User: The target is a DUF7079 domain-containing protein from Pandoraea, possibly just one domain of it: MTDSARRNCWITLSDLFVDNVVDVRRVAFQLVRHCQPMTDEDIRRAFFYEVAPVLGAQTLSPAPLVWTEFDSDGVIEDVTARIQRRALSPFFHMRCLIGDFACRLWFASIWKDVAKAVAEERSSSQTGAMNAP

The starting minibinder is: MSILEFFMLIAEYFIERLKLNPDGKGVNINLARQLFKALSEMKDEFSEEQQKTFDEFEELLKKQ

Predicted starting complex, target first:
């Protein structure tokens, strides 16, 4: 798994948190194509523990920024900052565990949709490649 | 504070925002719907007050 694949994963997953029509099938297509060699479990961990706690929390601020699209460099910066702060601060780490648990419950439904779409995309891509005339 | 109580505070936040913005402008409807689905899984734990909050949240989301 490369740093580039992980960053592409973060950017792609950010589309699940916008105030817009979320196209889960398009997100799944882009995850499969642009996040290799990340496994489905790698992507799931990035979703719940890296992206959701950052972007989910931002929509609850008293002056919420309602995004139709997130800036890619901003997503990378904010996710990286949280990972680094978590590693450096035991207090922040404990706070992150609470946020992680909340995110796993809050976003369980959309993750199930994404995971299903990713599995379908991987199967369709494999079948198409093998069965195409 | 329990995770249910926390989610109900967030639901009340969304309810108030939707009352102020009935067209949904300035409210992340996508994230509000995800919270509603999460709350739906916890119905067995609702107090009478939490059930009323949940029902109001549902009604406001239906208008979107």
């Amino acid at each position: 798994m490369t740093d580039s694949a992980r960053r592409n994963c973060w950017i792609t997953l950010s589309d699940l948190f916008v105030d817009n029509v979320v196209d889960v099938r398009r997100v799944a297509f882009q995850l499969v194509r642009h996040c290799q060699p990340m496994t489905d479990e790698d992507i799931r961990r990035a979703f719940f523990y890296e992206v959701a706690p950052v972007l989910g929390a931002q929509t609850l601020s008293p002056a919420p920024l309602v995004w139709t699209e997130f800036d890619s460099d901003g997503v990378i910066e904010d996710v990286t900052a949280r990972i680094q702060r978590r590693a450096l601060s035991p207090f922040f780490h404990m706070r992150c565990l609470i946020g992680d648990f909340a995110c796993r419950l809050w976003f369980a439904s959309i993750w199930k949709d994404v995971a299903k779409a990713v599995a379908e995309e991987r199967s369709s891509s494999q079948t198409g490649a093998m069965n195409a005339p | 504070m329990s995770i249910l109580e926390f989610f109900m505070l967030i639901a009340e936040y969304f309810i108030e925002r939707l009352k102020l913005n009935p067209d949904g402008k300035g409210v992340n409807i996508n994230l509000a719907r995800q919270l509603f689905k999460a709350l739906s899984e916890m119905k067995d734990e609702f107090s009478e007050e939490q059930q009323k909050t949940f029902d109001e949240f549902e009604e406001l989301l239906k208008k979107q």

Where do they meet?

Advisor: Binder helix 1 lies against target Leu60, Pro64, Phe101, Ala102, Leu105 and Trp106. Helix 2 covers target Phe17, Thr59, Trp106, Phe107 and Ile110, while binder residues 28 to 30 hydrogen-bond to target residues 16 to 19. All structures and outcomes here are computed predictions, not laboratory measurements. Each round substitutes binder residues in the reference, the best design so far.

User: What does Phe14Tyr + Ile29His + Leu35Lys do?

Advisor: It ranks far worse, with no reliable binding pose. In the reference, Leu35 rests on target Trp106, Phe14 grazes that ring, and Ile29's backbone bonds to target Asp19. Burying lysine's charge may be costly, though all three changes add polarity.

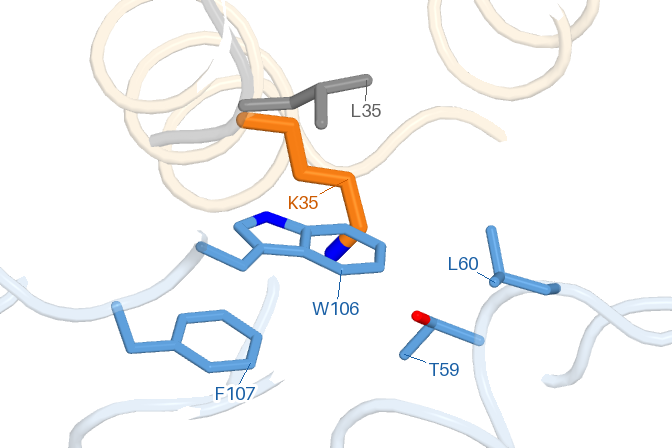
Leu35Lys overlaid on the earlier pose near target Trp106 and Phe107, with the old side chain gray, the new orange and target residues blue. In every panel, a dashed line is a polar contact in that particular model; the text goes by what most predictions agree on, which may be fewer bonds.

User: And Glu5Phe + Asn30Pro + Gln34Arg?

Advisor: This is predicted to be strongly deleterious, and the placement becomes uncertain. Glu5 has no steady contact, but Asn30 bonds to the backbone of target Leu16 and Val18, which proline cannot do. Arginine may also suit Gln34's nonpolar neighbors, target Phe107 and Ile110, poorly.

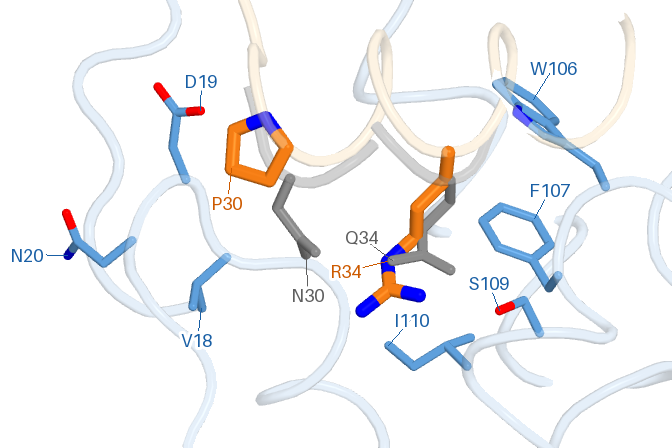
Gln34Arg and Asn30Pro near target Val18, Phe107 and Ile110.

User: What about Tyr13Leu + Arg17Ile in helix 1?

Advisor: Predicted affinity falls. Tyr13 and Arg17 lie against target Leu60 and Pro64 respectively, whereas their shorter replacements seem unable to reach. Binder Ile3 also loses target Phe101.

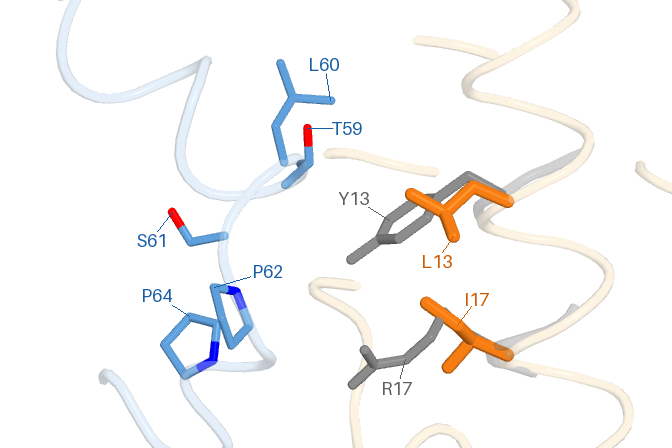
Tyr13Leu and Arg17Ile beside target Leu60 and Pro64.

User: How does Phe6Leu + Glu41Lys fare?

Advisor: It ranks better and becomes the reference. Neither old residue touches the target steadily; now Leu6 brushes target Ala102, and Lys41 brushes target Ala108 and Ser109. Such faint contacts don't really explain the gain.

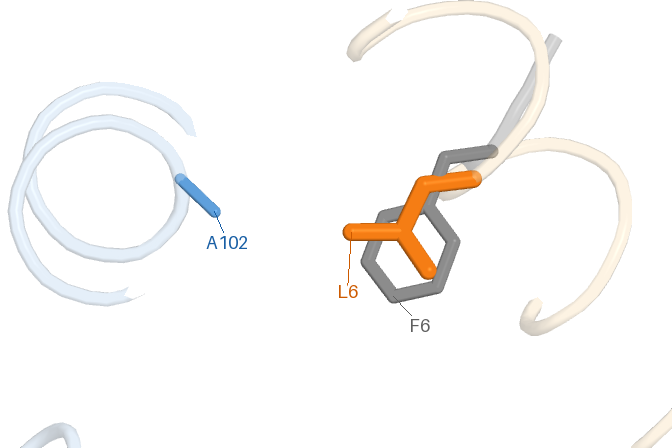
Phe6Leu beside target Ala102.

User: What happens with Gln34Asp + Ala38His in helix 2?

Advisor: It is expected to hurt badly, leaving no dependable pose. Gln34 contacts target Ile110 and bonds to its backbone, while Ala38 sits against target Trp106. Aspartate puts charge by a greasy surface, and histidine may crowd the ring.

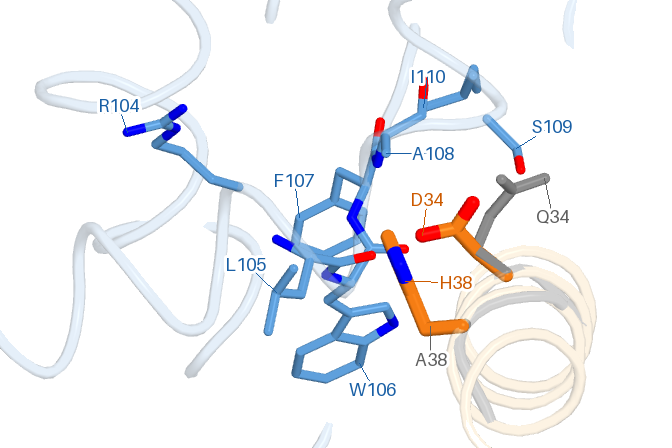
Gln34Asp and Ala38His overlaid on the earlier pose near target Trp106 and Ile110.

User: And Phe14Gly + Gln34Glu?

Advisor: The pair is far inferior by the score, and its position is unresolved. Glycine removes the ring now resting on target Thr59 and tends to weaken helices. Glutamate keeps Gln34's shape but brings charge beside target Ile110. Either could matter.

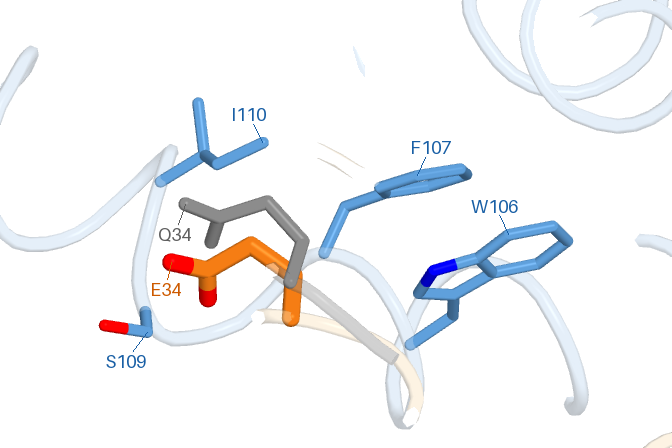
Gln34Glu near target Phe107 and Ile110.

User: What of Ile10Phe + Lys37Ile?

Advisor: It ranks worse. Phe10 meets target Leu60 and Trp106 just as isoleucine does, and position 37 still skims target Ser109, so the contacts leave the drop unexplained.

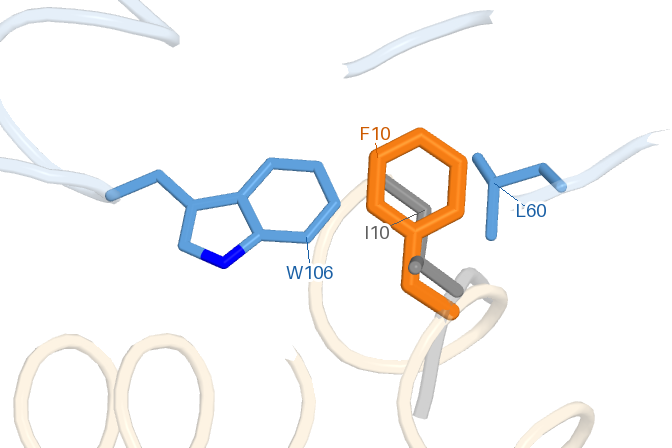
Ile10Phe with target Leu60 and Trp106.

User: And Ile10Phe + Asn28Thr?

Advisor: Predicted affinity falls sharply, with no trustworthy pose. Loop residue Asn28 bonds to the backbone of target Phe17 and leans on target Asp19. Since Phe10 keeps a pose in the previous round, suspicion falls on threonine, which may be too short for that bond.

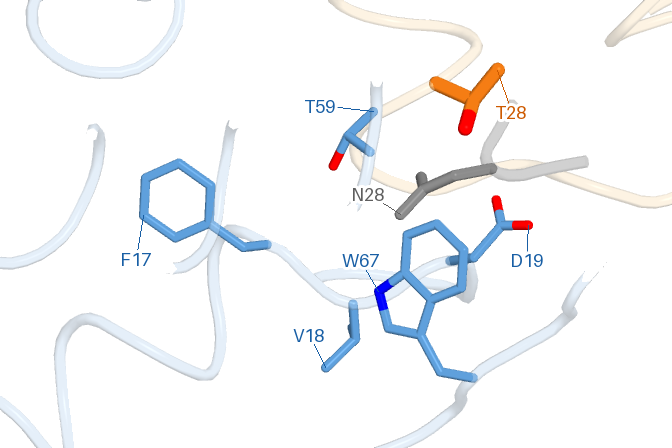
Asn28Thr near target Phe17 and Asp19.

User: How about Leu6Ile + Arg17Trp?

Advisor: This ranks much worse and has no settled placement. Leu6 only grazes target Ala102, and Arg17 has no steady contact in this reference, so lost contacts explain little.

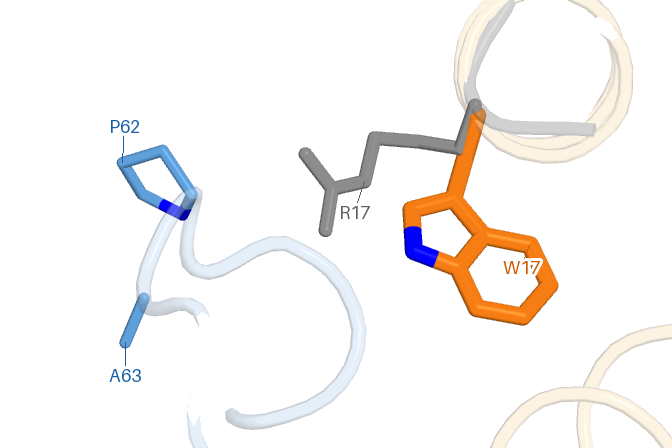
Arg17Trp overlaid on the earlier pose near target Pro62 and Ala63.

User: What does Asn28Lys + Asn30Trp give?

Advisor: A large predicted loss, without a credible pose. The asparagines bond to the backbone of target Leu16, Phe17 and Val18. A compact amide can both donate and accept hydrogen bonds, which neither larger replacement can mimic.

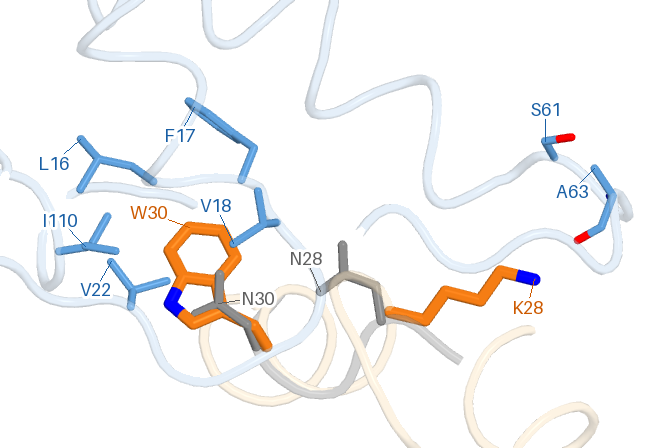
Asn28Lys and Asn30Trp overlaid on the earlier pose near target Leu16, Phe17 and Val18.

User: And Ile3Val + Ile10Val + Asn28Trp?

Advisor: It is far inferior by the score, and the pose is uncertain. Valines shorten the side chains covering target Phe101, Ala102 and Leu105 (from Ile3) and Leu60 and Trp106 (from Ile10). Tryptophan removes Asn28's bonding amide too, so the cause is unclear.

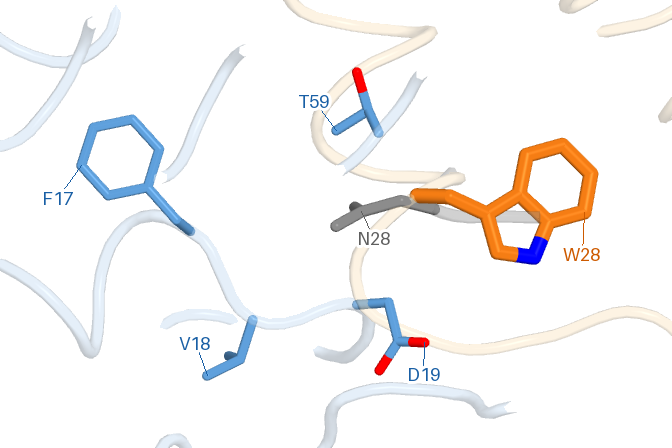
Asn28Trp near target Phe17 and Asp19.

User: What comes of Ile10Met + Leu31Ile?

Advisor: It is expected to hurt greatly, with no reliable placement. Leu31 nestles among target Phe17, Thr59 and Phe107, its backbone bonding to target Trp106. Isoleucine, branching nearer the backbone, may fit poorly there, though Met10 could also disturb packing on target Leu60 and Trp106.

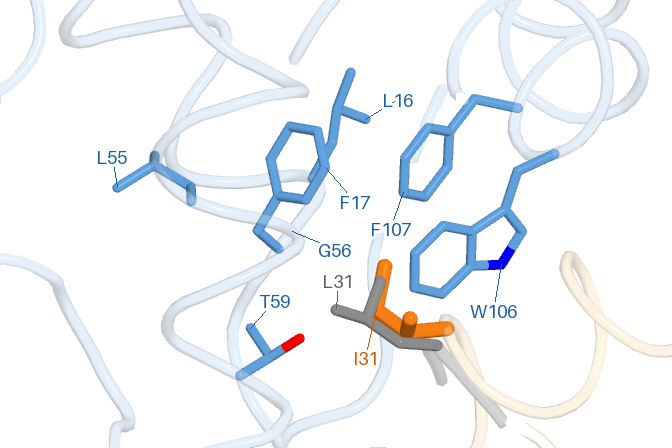
Leu31Ile among target Phe17, Thr59, Trp106 and Phe107.

User: And Tyr13Ile + Leu31Met + Gln34Asn?

Advisor: Predicted affinity rises, making this the reference. Flexible Met31 keeps leucine's contacts. Asn34 gives up the bond to target Ile110 but touches both it and target Phe107. Ile13 drops tyrosine's bonds to the backbone of target Thr59 and Ser61, while binder Arg17 now bonds along target residues 59 to 61, perhaps using the vacated space. Binder Asn30 loses its bond to target Leu16. No substitution can be credited alone.

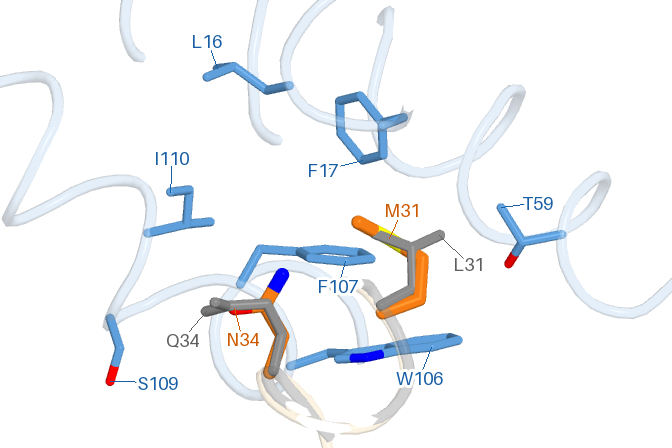
Leu31Met and Gln34Asn with target Phe17, Thr59, Phe107 and Ile110.

User: What about Asn30Ser + Lys41Arg?

Advisor: It is predicted to be deleterious. Asn30 bonds to the backbone of target Val18 and Asn20, whereas serine merely brushes target Leu16 and Val22. Arg41 gains bonds to target Leu105 and Ser109, apparently without compensating.

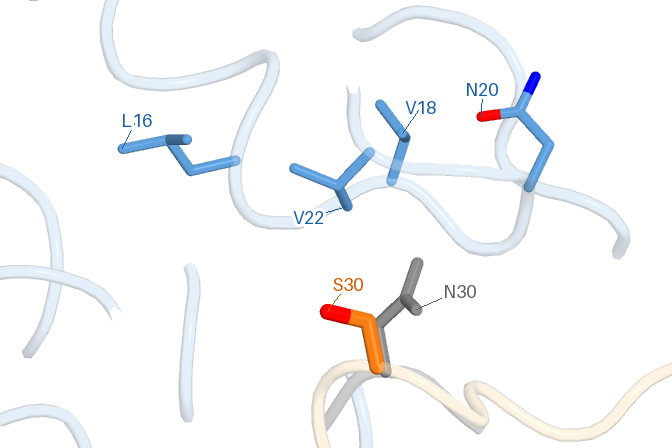
Asn30Ser near target Leu16, Val18, Asn20 and Val22.

User: And Val27Tyr + Leu35Thr?

Advisor: It ranks far worse. Loop position 27 grazes target Asp19 either way. Thr35 trades packing on target Trp106 for a hydrogen bond, and binder Ala38 loses that ring. Binder Met31 now leans on it but loses its backbone bond and target Phe17. Nonpolar cover at position 35 seems preferable.

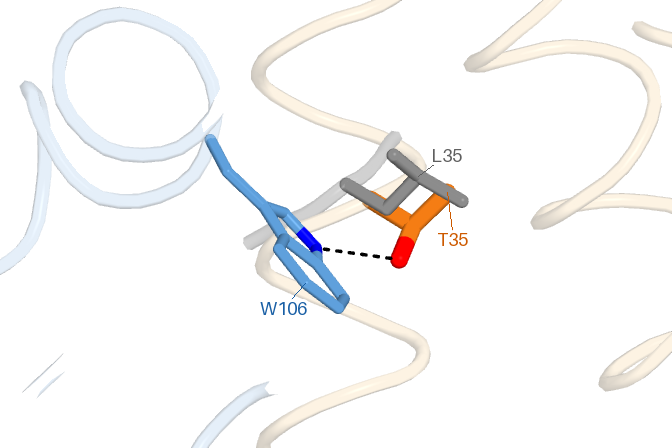
Leu35Thr beside target Trp106.

User: How does Ile3Met + Ala38Tyr do?

Advisor: Predicted affinity drops steeply. Met3 adds target Leu105 to isoleucine's contacts, but Tyr38 lies on Leu105 instead of target Trp106. Binder Ile29 gains a bond to target Asp19, while Asn30, Asn34 and Lys37 lose contacts. Tyrosine's bulk may displace helix 2.

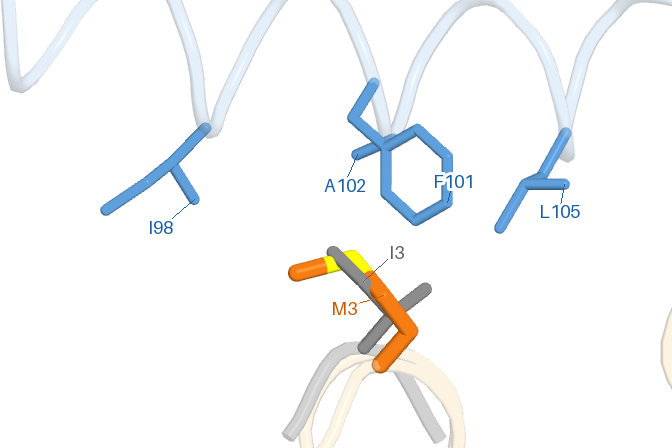
Ile3Met near target Phe101, Ala102 and Leu105.

User: And Asn28Thr + Leu35Gln?

Advisor: It is much inferior by the score, and the binder shifts. Thr28 bonds to target Asp19 instead of Phe17, and Gln35 bonds to target Trp106 instead of packing on it. New contacts form elsewhere, but binder Ile3 and Phe7 leave target Ala102. The new bonds seem poor replacements.

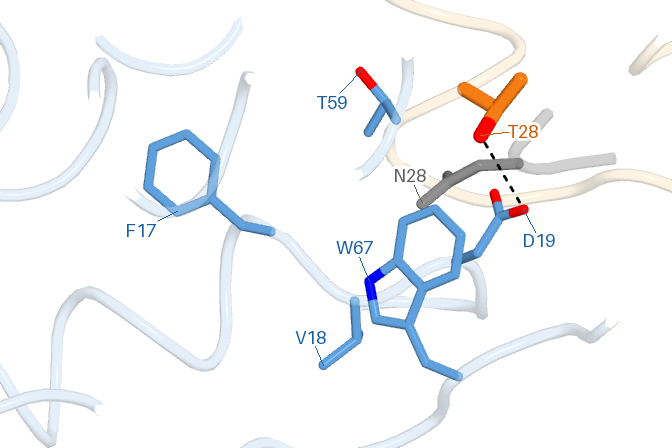
Asn28Thr with target Phe17 and Asp19.

User: What about Leu6Val + Leu35Tyr?

Advisor: This is expected to hurt severely, and no clear pose emerges. Leu6 scarcely meets target Ala102, while Leu35 rests on target Trp106. Tyrosine's size or hydroxyl could be unwelcome there, and valine could weaken helix 1.

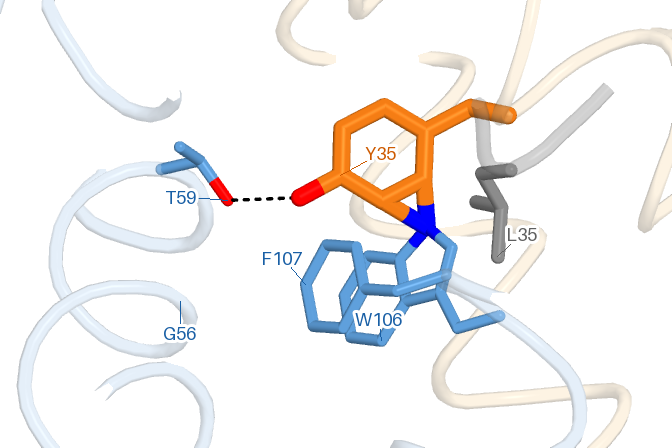
Leu35Tyr near target Thr59, Trp106 and Phe107.

User: And Asn34Leu + Leu35Phe?

Advisor: It ranks better and becomes the reference. Leu34 keeps target Phe107 and Ile110, plausibly matching their nonpolar surfaces better, and Phe35 sets a ring against target Trp106. Binder Ile29 gains its backbone bond to target Asp19, while Phe7 and Ile10 lose Trp106. Phenylalanine's fit suggests tyrosine's difficulty is its hydroxyl, though the accompanying substitutions differ.

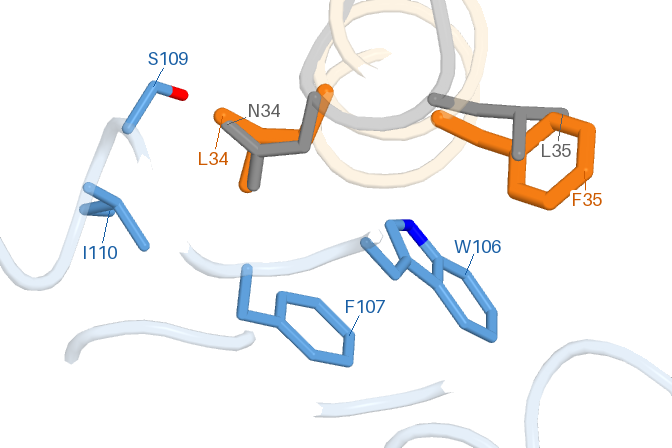
Asn34Leu and Leu35Phe with target Trp106, Phe107 and Ile110.

User: Which design is best overall?

Advisor: That last one, which ranks far better than the start and has a confidently predicted interface. It carries Phe6Leu + Tyr13Ile + Leu31Met + Gln34Leu + Leu35Phe + Glu41Lys: MSILELFMLIAEIFIERLKLNPDGKGVNINMARLFFKALSKMKDEFSEEQQKTFDEFEELLKKQ

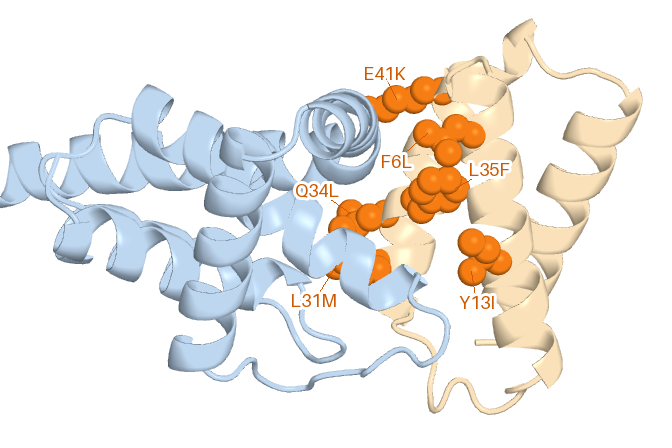
The final complex, target pale blue and binder pale orange, with side chains that differ from the start as orange spheres.

User: What does this target want from a binder?

Advisor: The predictions favor nonpolar cover around target Trp106, Phe107 and Ile110: methionine or leucine at binder position 31, leucine at 34, phenylalanine at 35 and a small alanine at 38. On helix 1, they favor keeping Ile3, Phe7, Ile10 and Phe14 against the target's hydrophobic surface. Polar groups do best where they meet target backbone: Asn28 and Asn30 along target residues 17 to 20, and Arg17 along 59 to 61.

Every round changes several residues, so individual lessons remain inferences. Still, the predictions favor avoiding charge at binder position 34, polar groups at 35, bulk at 38, and any replacement of Ile10, Asn28 or Asn30.